The target is an ABC transporter substrate-binding protein from Actinomycetes.

Target sequence: MSIKVRAAGAGLAVLLALTACGSTGSDSVQEGSKTSTTADISEGVQPDPAAVALLPQSVKDKGELSVAMDLHYPPTTFLAEDNTTAIGLNPDISRLVAKKLGLKLKFVDTKFDTIVPGLDGGRFDFTATTMSKTEDRLKVLDMIDYFRAGNSVAAAAGNPLNLTVETLCGKNIAVTQGSTGQLLRLPALNEQTCTSKGQPAINAVTLPNIQDALVQLHSKRIDGILYDTTSLGWAEKQQPGSFTILGRVNVGSSDLTAVGLKKGSPLTPAFQKALQSVLETPEYKESLETWGLGSGAITDAKLN

Starting binder: EKTVSFDKFYEVLQGLTVKQIIDEAAERLGLEKKRDIMLSVAADLSDEKAIRILANSLYNNFIPVAEYIVKKYG

Backbone model:
């Protein structure tokens, strides 16, 4: 038995080196890149002095904000593969706001239906969980806009027809049976972009679910799909390049979701200023793109 | 067969507010949680356009709802 048996012992060292290459030779940047959805995009973000100046002294002294989230809703609000790290659009936004305020952030995993009572009772400082503005919530919360959910149109991979959300006239566009898309959104889009301009109507194709619609889009039996922006974004993220998101439709301007604080919170002025600063960062747009939600970007952190 | 005519249905809807029409549609179609979103979409239109769009959509796609509305308000 030759040096090959010692090379087999060196093969154990090579196996250890392969294990080390698998565990130690891996660049943490590449592992971070491979799991970049868990990366903290806020790490290099600096405080906004104007927002910090608006903080109540008691909040500055505490040095920490707590955020309530229901961590079961990818791609906006969920847990990483480690089952402990909050990831998604909402954790990213929350980290960015905390950085702009110069504060630490504590995540509180909270069932959605207990978040509003918890804010009102002072159990946490705010929520960022893709919450819609409703009359009842506005009675008990300060709500500040940060994202437009809404609906988007998907086209086939590579957008071979060079479609936009304004150029769907005469095309076959799927909507889900019994949905607001079938009832109102696609008809409204058709009126605004086609029939009001003397163009051929959009041909509505009613399908039972998004999976059937995606199959027909892939086979090019339909030209596009009108569906929830967050659901399309996530589906495309799970299978990159399997279809093209054309953008958000311009019918339903109040599809805005908002951060919630207890109504009259002394934190609200500082929070609004910080959130406005976040909306102006490249990190805000980077987070949206990371989660397939780029069409939902807004520019104005309006207090409601 | 005894289907309400579009003209009768449209006349009934013109006597209602956009909110009333959306409330009835949402209840009949199980879209109560989408009521505010539907009102938002309708607000991007004139009331006349919103009523016409809802009339066409309900009549062409949701005939039982159209028949219910005529029975209730007609």

Nothing here is measured in a lab: both the structures and the outcomes are computed predictions.

In trial 1, what does Leu29→Trp do, given that the binder's leucine only grazes target Leu183?

Prediction: A large loss against the starting design. No reliable bound arrangement emerges, perhaps because the indole ring needs more room than this edge offers.

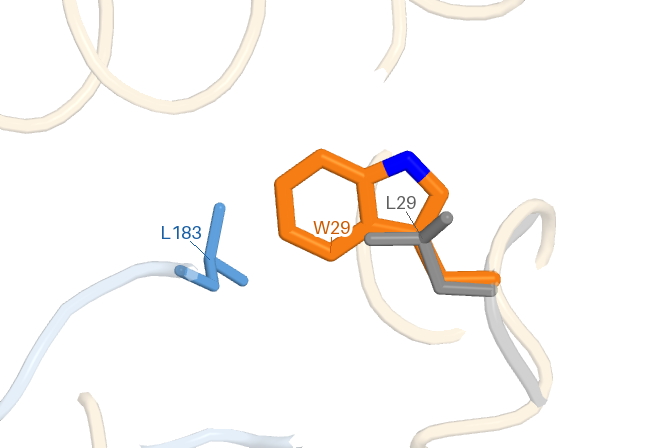
Leu29→Trp overlaid on the earlier pose near target Leu183, with the old side chain gray, the new one orange and the target blue. Throughout, dashed lines are the polar contacts of just the one model drawn; a bond that most other predictions lack is treated as absent in the text.

Binder Ala42 lightly touches target Leu184. How does Ala42→Trp fare in trial 2?

Prediction: The mutation brings a large loss, and the binder cannot be placed with confidence. A space that suits a methyl group probably cannot hold tryptophan.

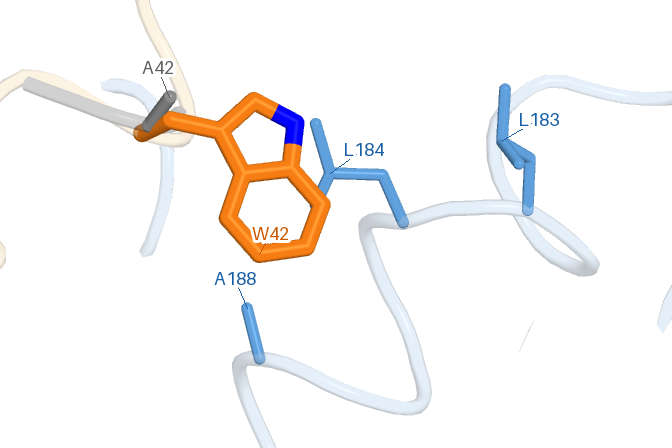
Ala42→Trp on the earlier pose, with target Leu183, Leu184 and Ala188.

What follows from Asp44→His in trial 3, where the binder's aspartate hydrogen-bonds to target Gly252 and Ser253?

Prediction: A large loss, with no dependable complex. Histidine likely cannot mimic the way a compact carboxylate accepts hydrogen bonds from backbone and hydroxyl groups.

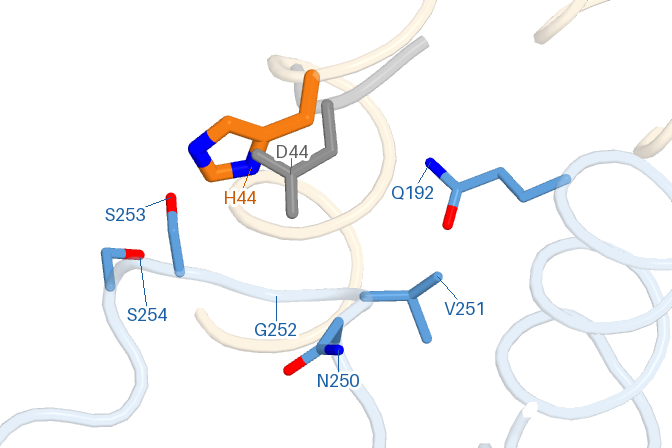
Asp44→His on the earlier pose, with target Gln192 and Asn250 through Ser254.

Binder Val41 rests against target Leu184, Arg185, Val251 and Gly252. What does Val41→Arg bring in trial 4?

Prediction: The loss is large and the docking uncertain. Arginine plausibly crowds this site while bringing positive charge near target Arg185.

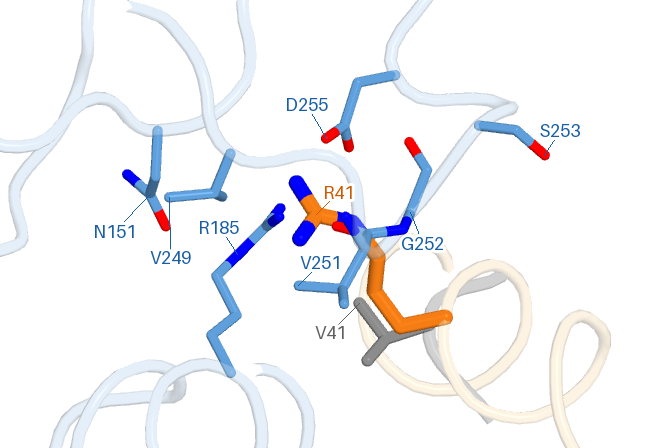
Val41→Arg on the earlier pose, with target residues including Arg185, Val251 and Gly252.

Trial 5 makes Phe62→Met in a binder loop that lies against target Gly178, Gln182 and Leu183. Which way does it go?

Prediction: A loss. Methionine keeps the contacts with Gln182 and Leu183 but not Gly178, and binder Ser57 loses its hydrogen bond to the Gln182 backbone. A rigid ring may cover this patch better than a flexible chain.

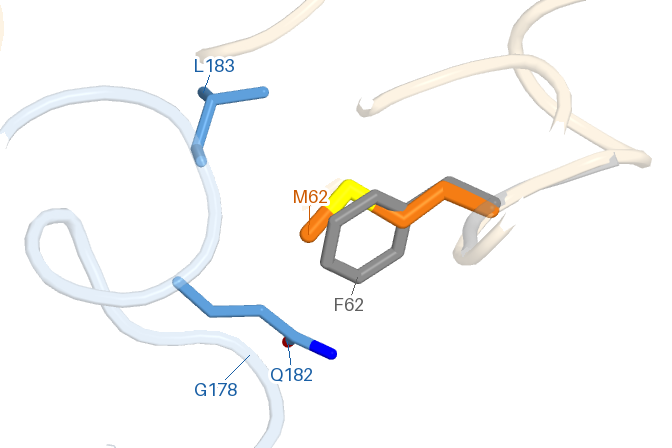
Phe62→Met with target Gly178, Gln182 and Leu183, the old binder overlaid on the new pose.

What about Asn61→His in trial 6, at a binder position that just brushes target Gln182?

Prediction: This is also a loss. Histidine's contact is equally faint, so it explains little, though the bond from binder Ser57 to the Gln182 backbone again disappears and may matter.

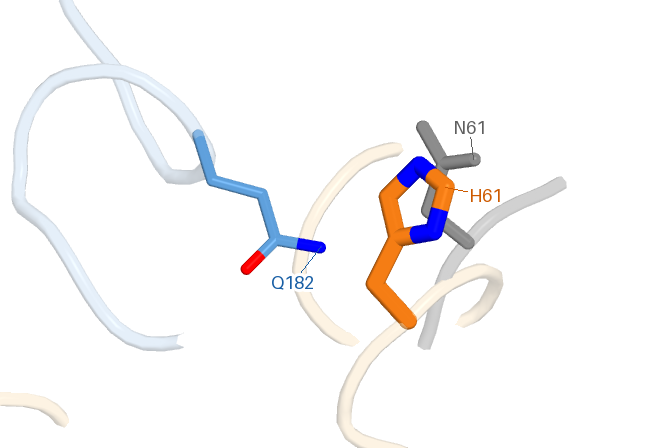
Asn61→His beside target Gln182.

Binder Leu54 nestles against target Leu183 and Leu184. How does Leu54→Tyr compare in trial 7?

Prediction: A large loss results. Tyrosine still meets both leucines, but binder Ser40, Val41 and Leu45 give up contacts with target Ser254, Arg185 and Gln192, respectively. Its bulk and hydroxyl may fit poorly on this nonpolar patch.

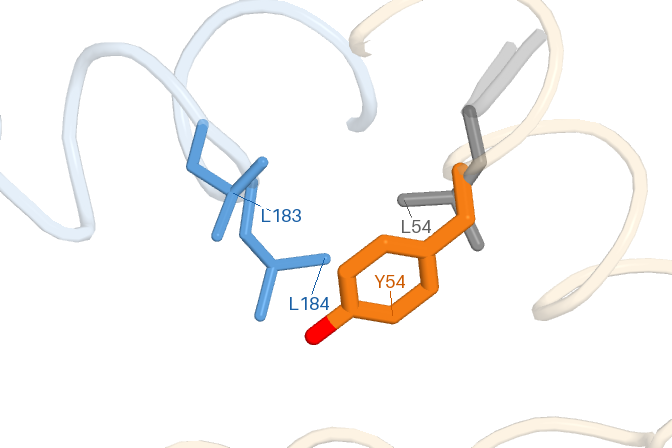
Leu54→Tyr with target Leu183 and Leu184.

Binder Ser57 touches target Leu183 and hydrogen-bonds to the backbone there and at Gln182. What does Ser57→Glu do in trial 8?

Prediction: It causes a large loss, leaving no trustworthy pose. Serine probably donates to a backbone carbonyl, which a longer, negatively charged glutamate cannot do.

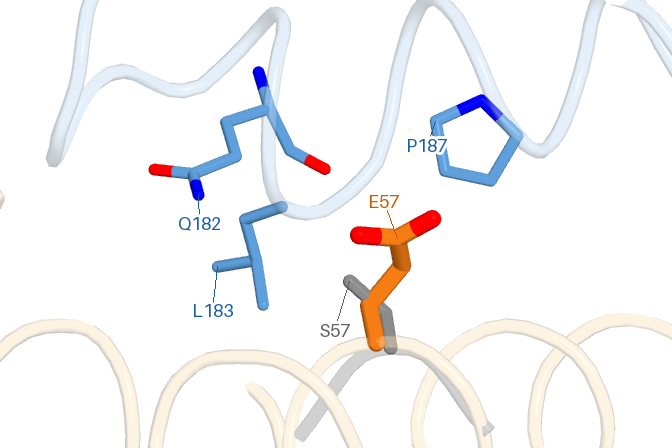
Ser57→Glu on the earlier pose, with target Gln182, Leu183 and Pro187.

In trial 9, how does Lys49→Tyr play out, where the binder's lysine only just reaches target Glu191?

Prediction: A large loss, with the binder's placement unresolved. So faint a contact hardly explains it, although lysine may attract the glutamate from a distance.

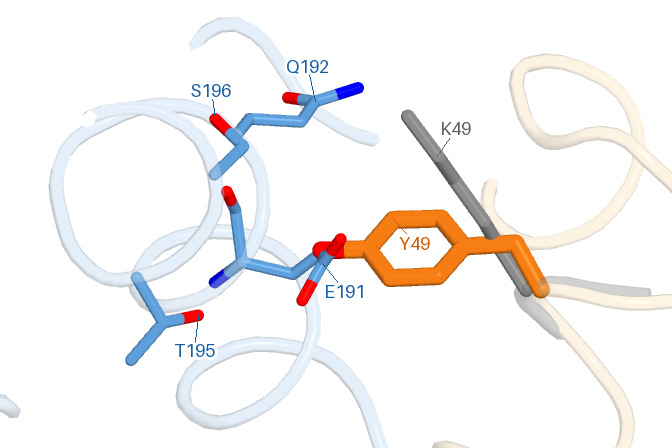
Lys49→Tyr on the earlier pose, with target Glu191, Gln192, Thr195 and Ser196.

Binder Lys34 leans on target Thr180. What comes of Lys34→Ala in trial 10?

Prediction: The design suffers a large loss and has no convincing binding mode. Alanine lacks both lysine's reach and its charge, and either could matter.

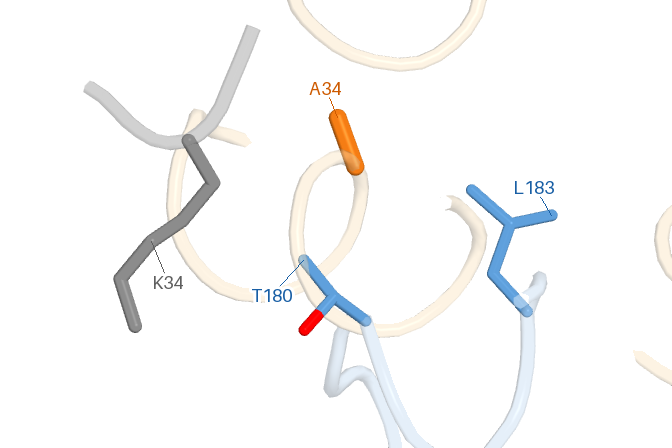
Lys34→Ala on the earlier pose, with target Thr180 and Leu183.

Trial 11 returns to the binder serine that bonds to the backbone of target Gln182 and Leu183. What is the effect of Ser57→His?

Prediction: A large loss, again without a reliable complex. Histidine can donate a hydrogen bond, so its loss alongside glutamate's suggests that size matters this close to the target backbone.

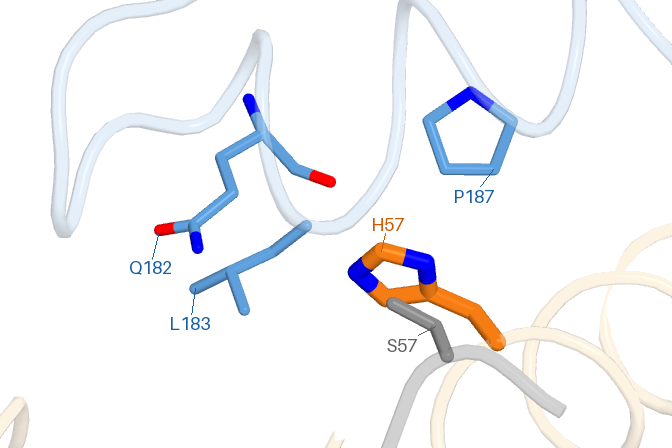
Ser57→His with target Gln182, Leu183 and Pro187.

Binder Met38 sits on target Thr180 and Leu184. How does Met38→Leu fare in trial 12?

Prediction: A gain, and this variant replaces the starting design as the running best. Leucine keeps both contacts and adds target Leu183. Elsewhere, binder Asn61 settles against target Gln182, while binder Asp44 loses its bonds to target Ser253. The branched, less flexible side chain may fit the leucine patch more snugly.

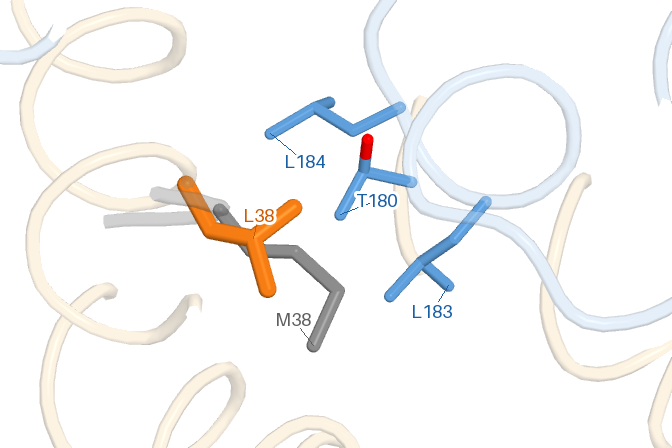
Met38→Leu with target Thr180, Leu183 and Leu184.

With Leu38 in place, trial 13 adds Ile37→Lys at a binder position that skims target Ser132, Arg185 and Ser254. What happens?

Prediction: The outcome is a large loss, and the binder shifts on the target. Lysine hydrogen-bonds to target Ser132 and the Ser254 backbone and touches Thr180, but it also lies near Arg185. Repulsion between the positive charges may outweigh the new bonds.

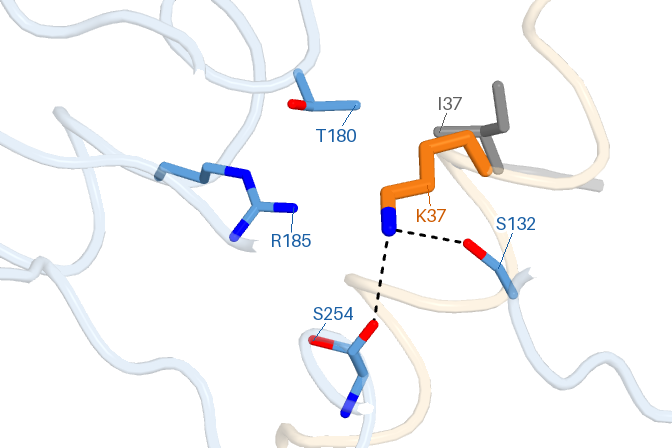
Ile37→Lys with target Ser132, Thr180, Arg185 and Ser254, the old binder overlaid on the new pose.

Binder Asn60 has no lasting contact with the target. What does Asn60→Asp do in trial 14?

Prediction: It yields a gain, so Asp60 joins Leu38 in the running best. Aspartate makes no lasting contact either. Binder Leu31 and Lys34 move from target Thr180 to Gly178, and binder Asp36 nears the like-charged target Asp136. The same changes accompany the loss in trial 13, so the contacts do not explain this gain.

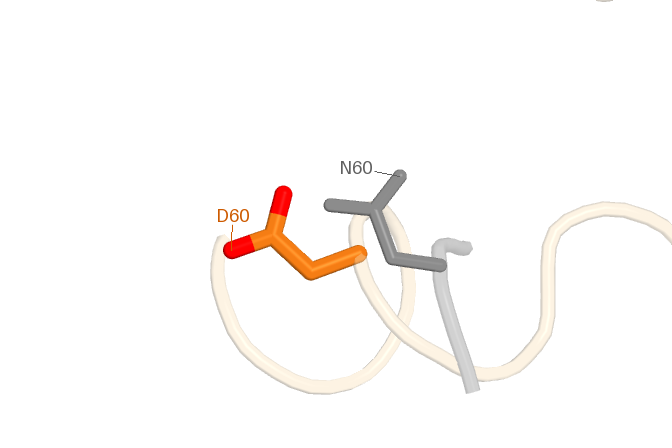
Asn60→Asp, with no target residue near enough to draw.

Trial 15 repeats Ala42→Trp on the running best, where the binder's alanine still grazes target Leu184. How does it fare in this setting?

Prediction: A large loss once more, with no settled pose. The same result in both backgrounds strengthens the inference that tryptophan is too big here.

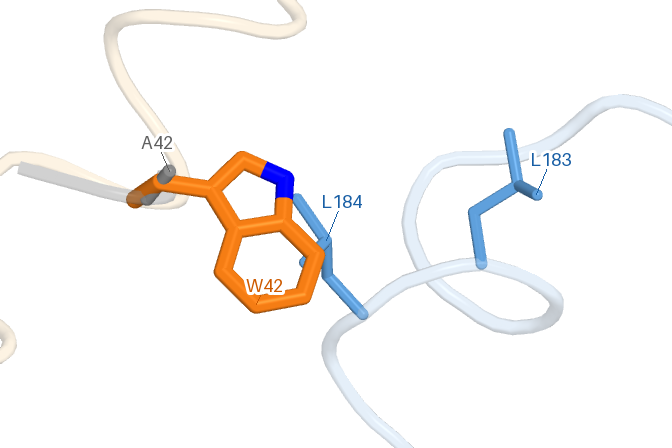
Ala42→Trp on the earlier pose, with target Leu183 and Leu184.

In the running best, the binder's loop residue Leu45 makes only glancing contact with target Ala188. What does Leu45→Phe bring in trial 16?

Prediction: A gain, and the mutation is kept. Phenylalanine packs against Ala188, probably because its broad ring reaches a small nonpolar surface that leucine largely misses.

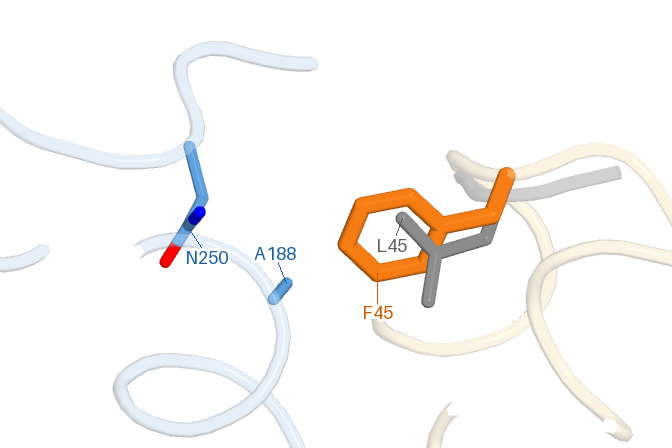
Leu45→Phe with target Ala188 and Asn250.

The overall best design carries Met38→Leu, Asn60→Asp and Leu45→Phe. Together they give a large predicted gain over the start and a confidently modelled interface.

Final binder: EKTVSFDKFYEVLQGLTVKQIIDEAAERLGLEKKRDILLSVAADFSDEKAIRILANSLYDNFIPVAEYIVKKYG

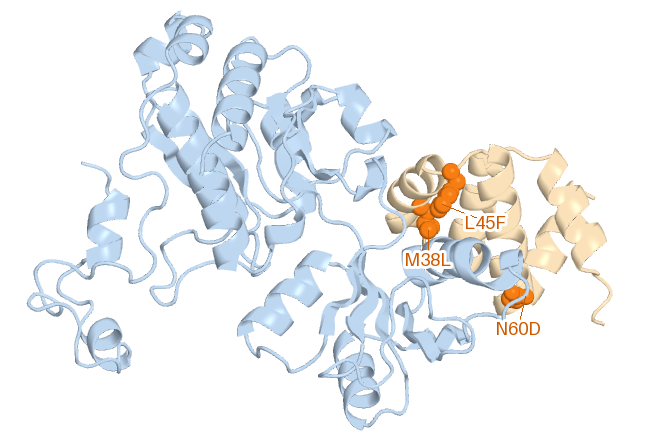
The whole final complex, with the target pale blue, the binder pale orange and the side chains that differ from the start as orange spheres.

The predictions favor a binder that covers the target's Thr180, Leu183, Leu184, Pro187 and Ala188 with closely fitting nonpolar side chains. Binder Ile37, Leu38, Val41, Ala42, Ile53 and Leu54 supply this aliphatic core. Aromatic rings suit the flanking loops, with binder Phe45 on target Ala188 and binder Phe62 on target Gln182 and Leu183.

Around that core, the favored polar groups each have a partner. The binder's small Ser57 bonds to the backbone of target Leu183, its Asp44 to target Ser253 and Ser254, and its long Lys34 to the backbone of target Gly178. Binder Arg52 forms a salt bridge with target Glu191, though no trial tests it. The predictions also prefer Lys49, Asp60 and Asn61 in the binder to the alternatives seen, for reasons the contacts leave unclear.

On the binder, the predictions argue against tryptophan at 29 or 42, tyrosine at 54, larger side chains at 57, histidine at 44, methionine at 62 and alanine at 34. They also disfavor positive charge at 37 or 41, next to target Arg185, even where it comes with new hydrogen bonds.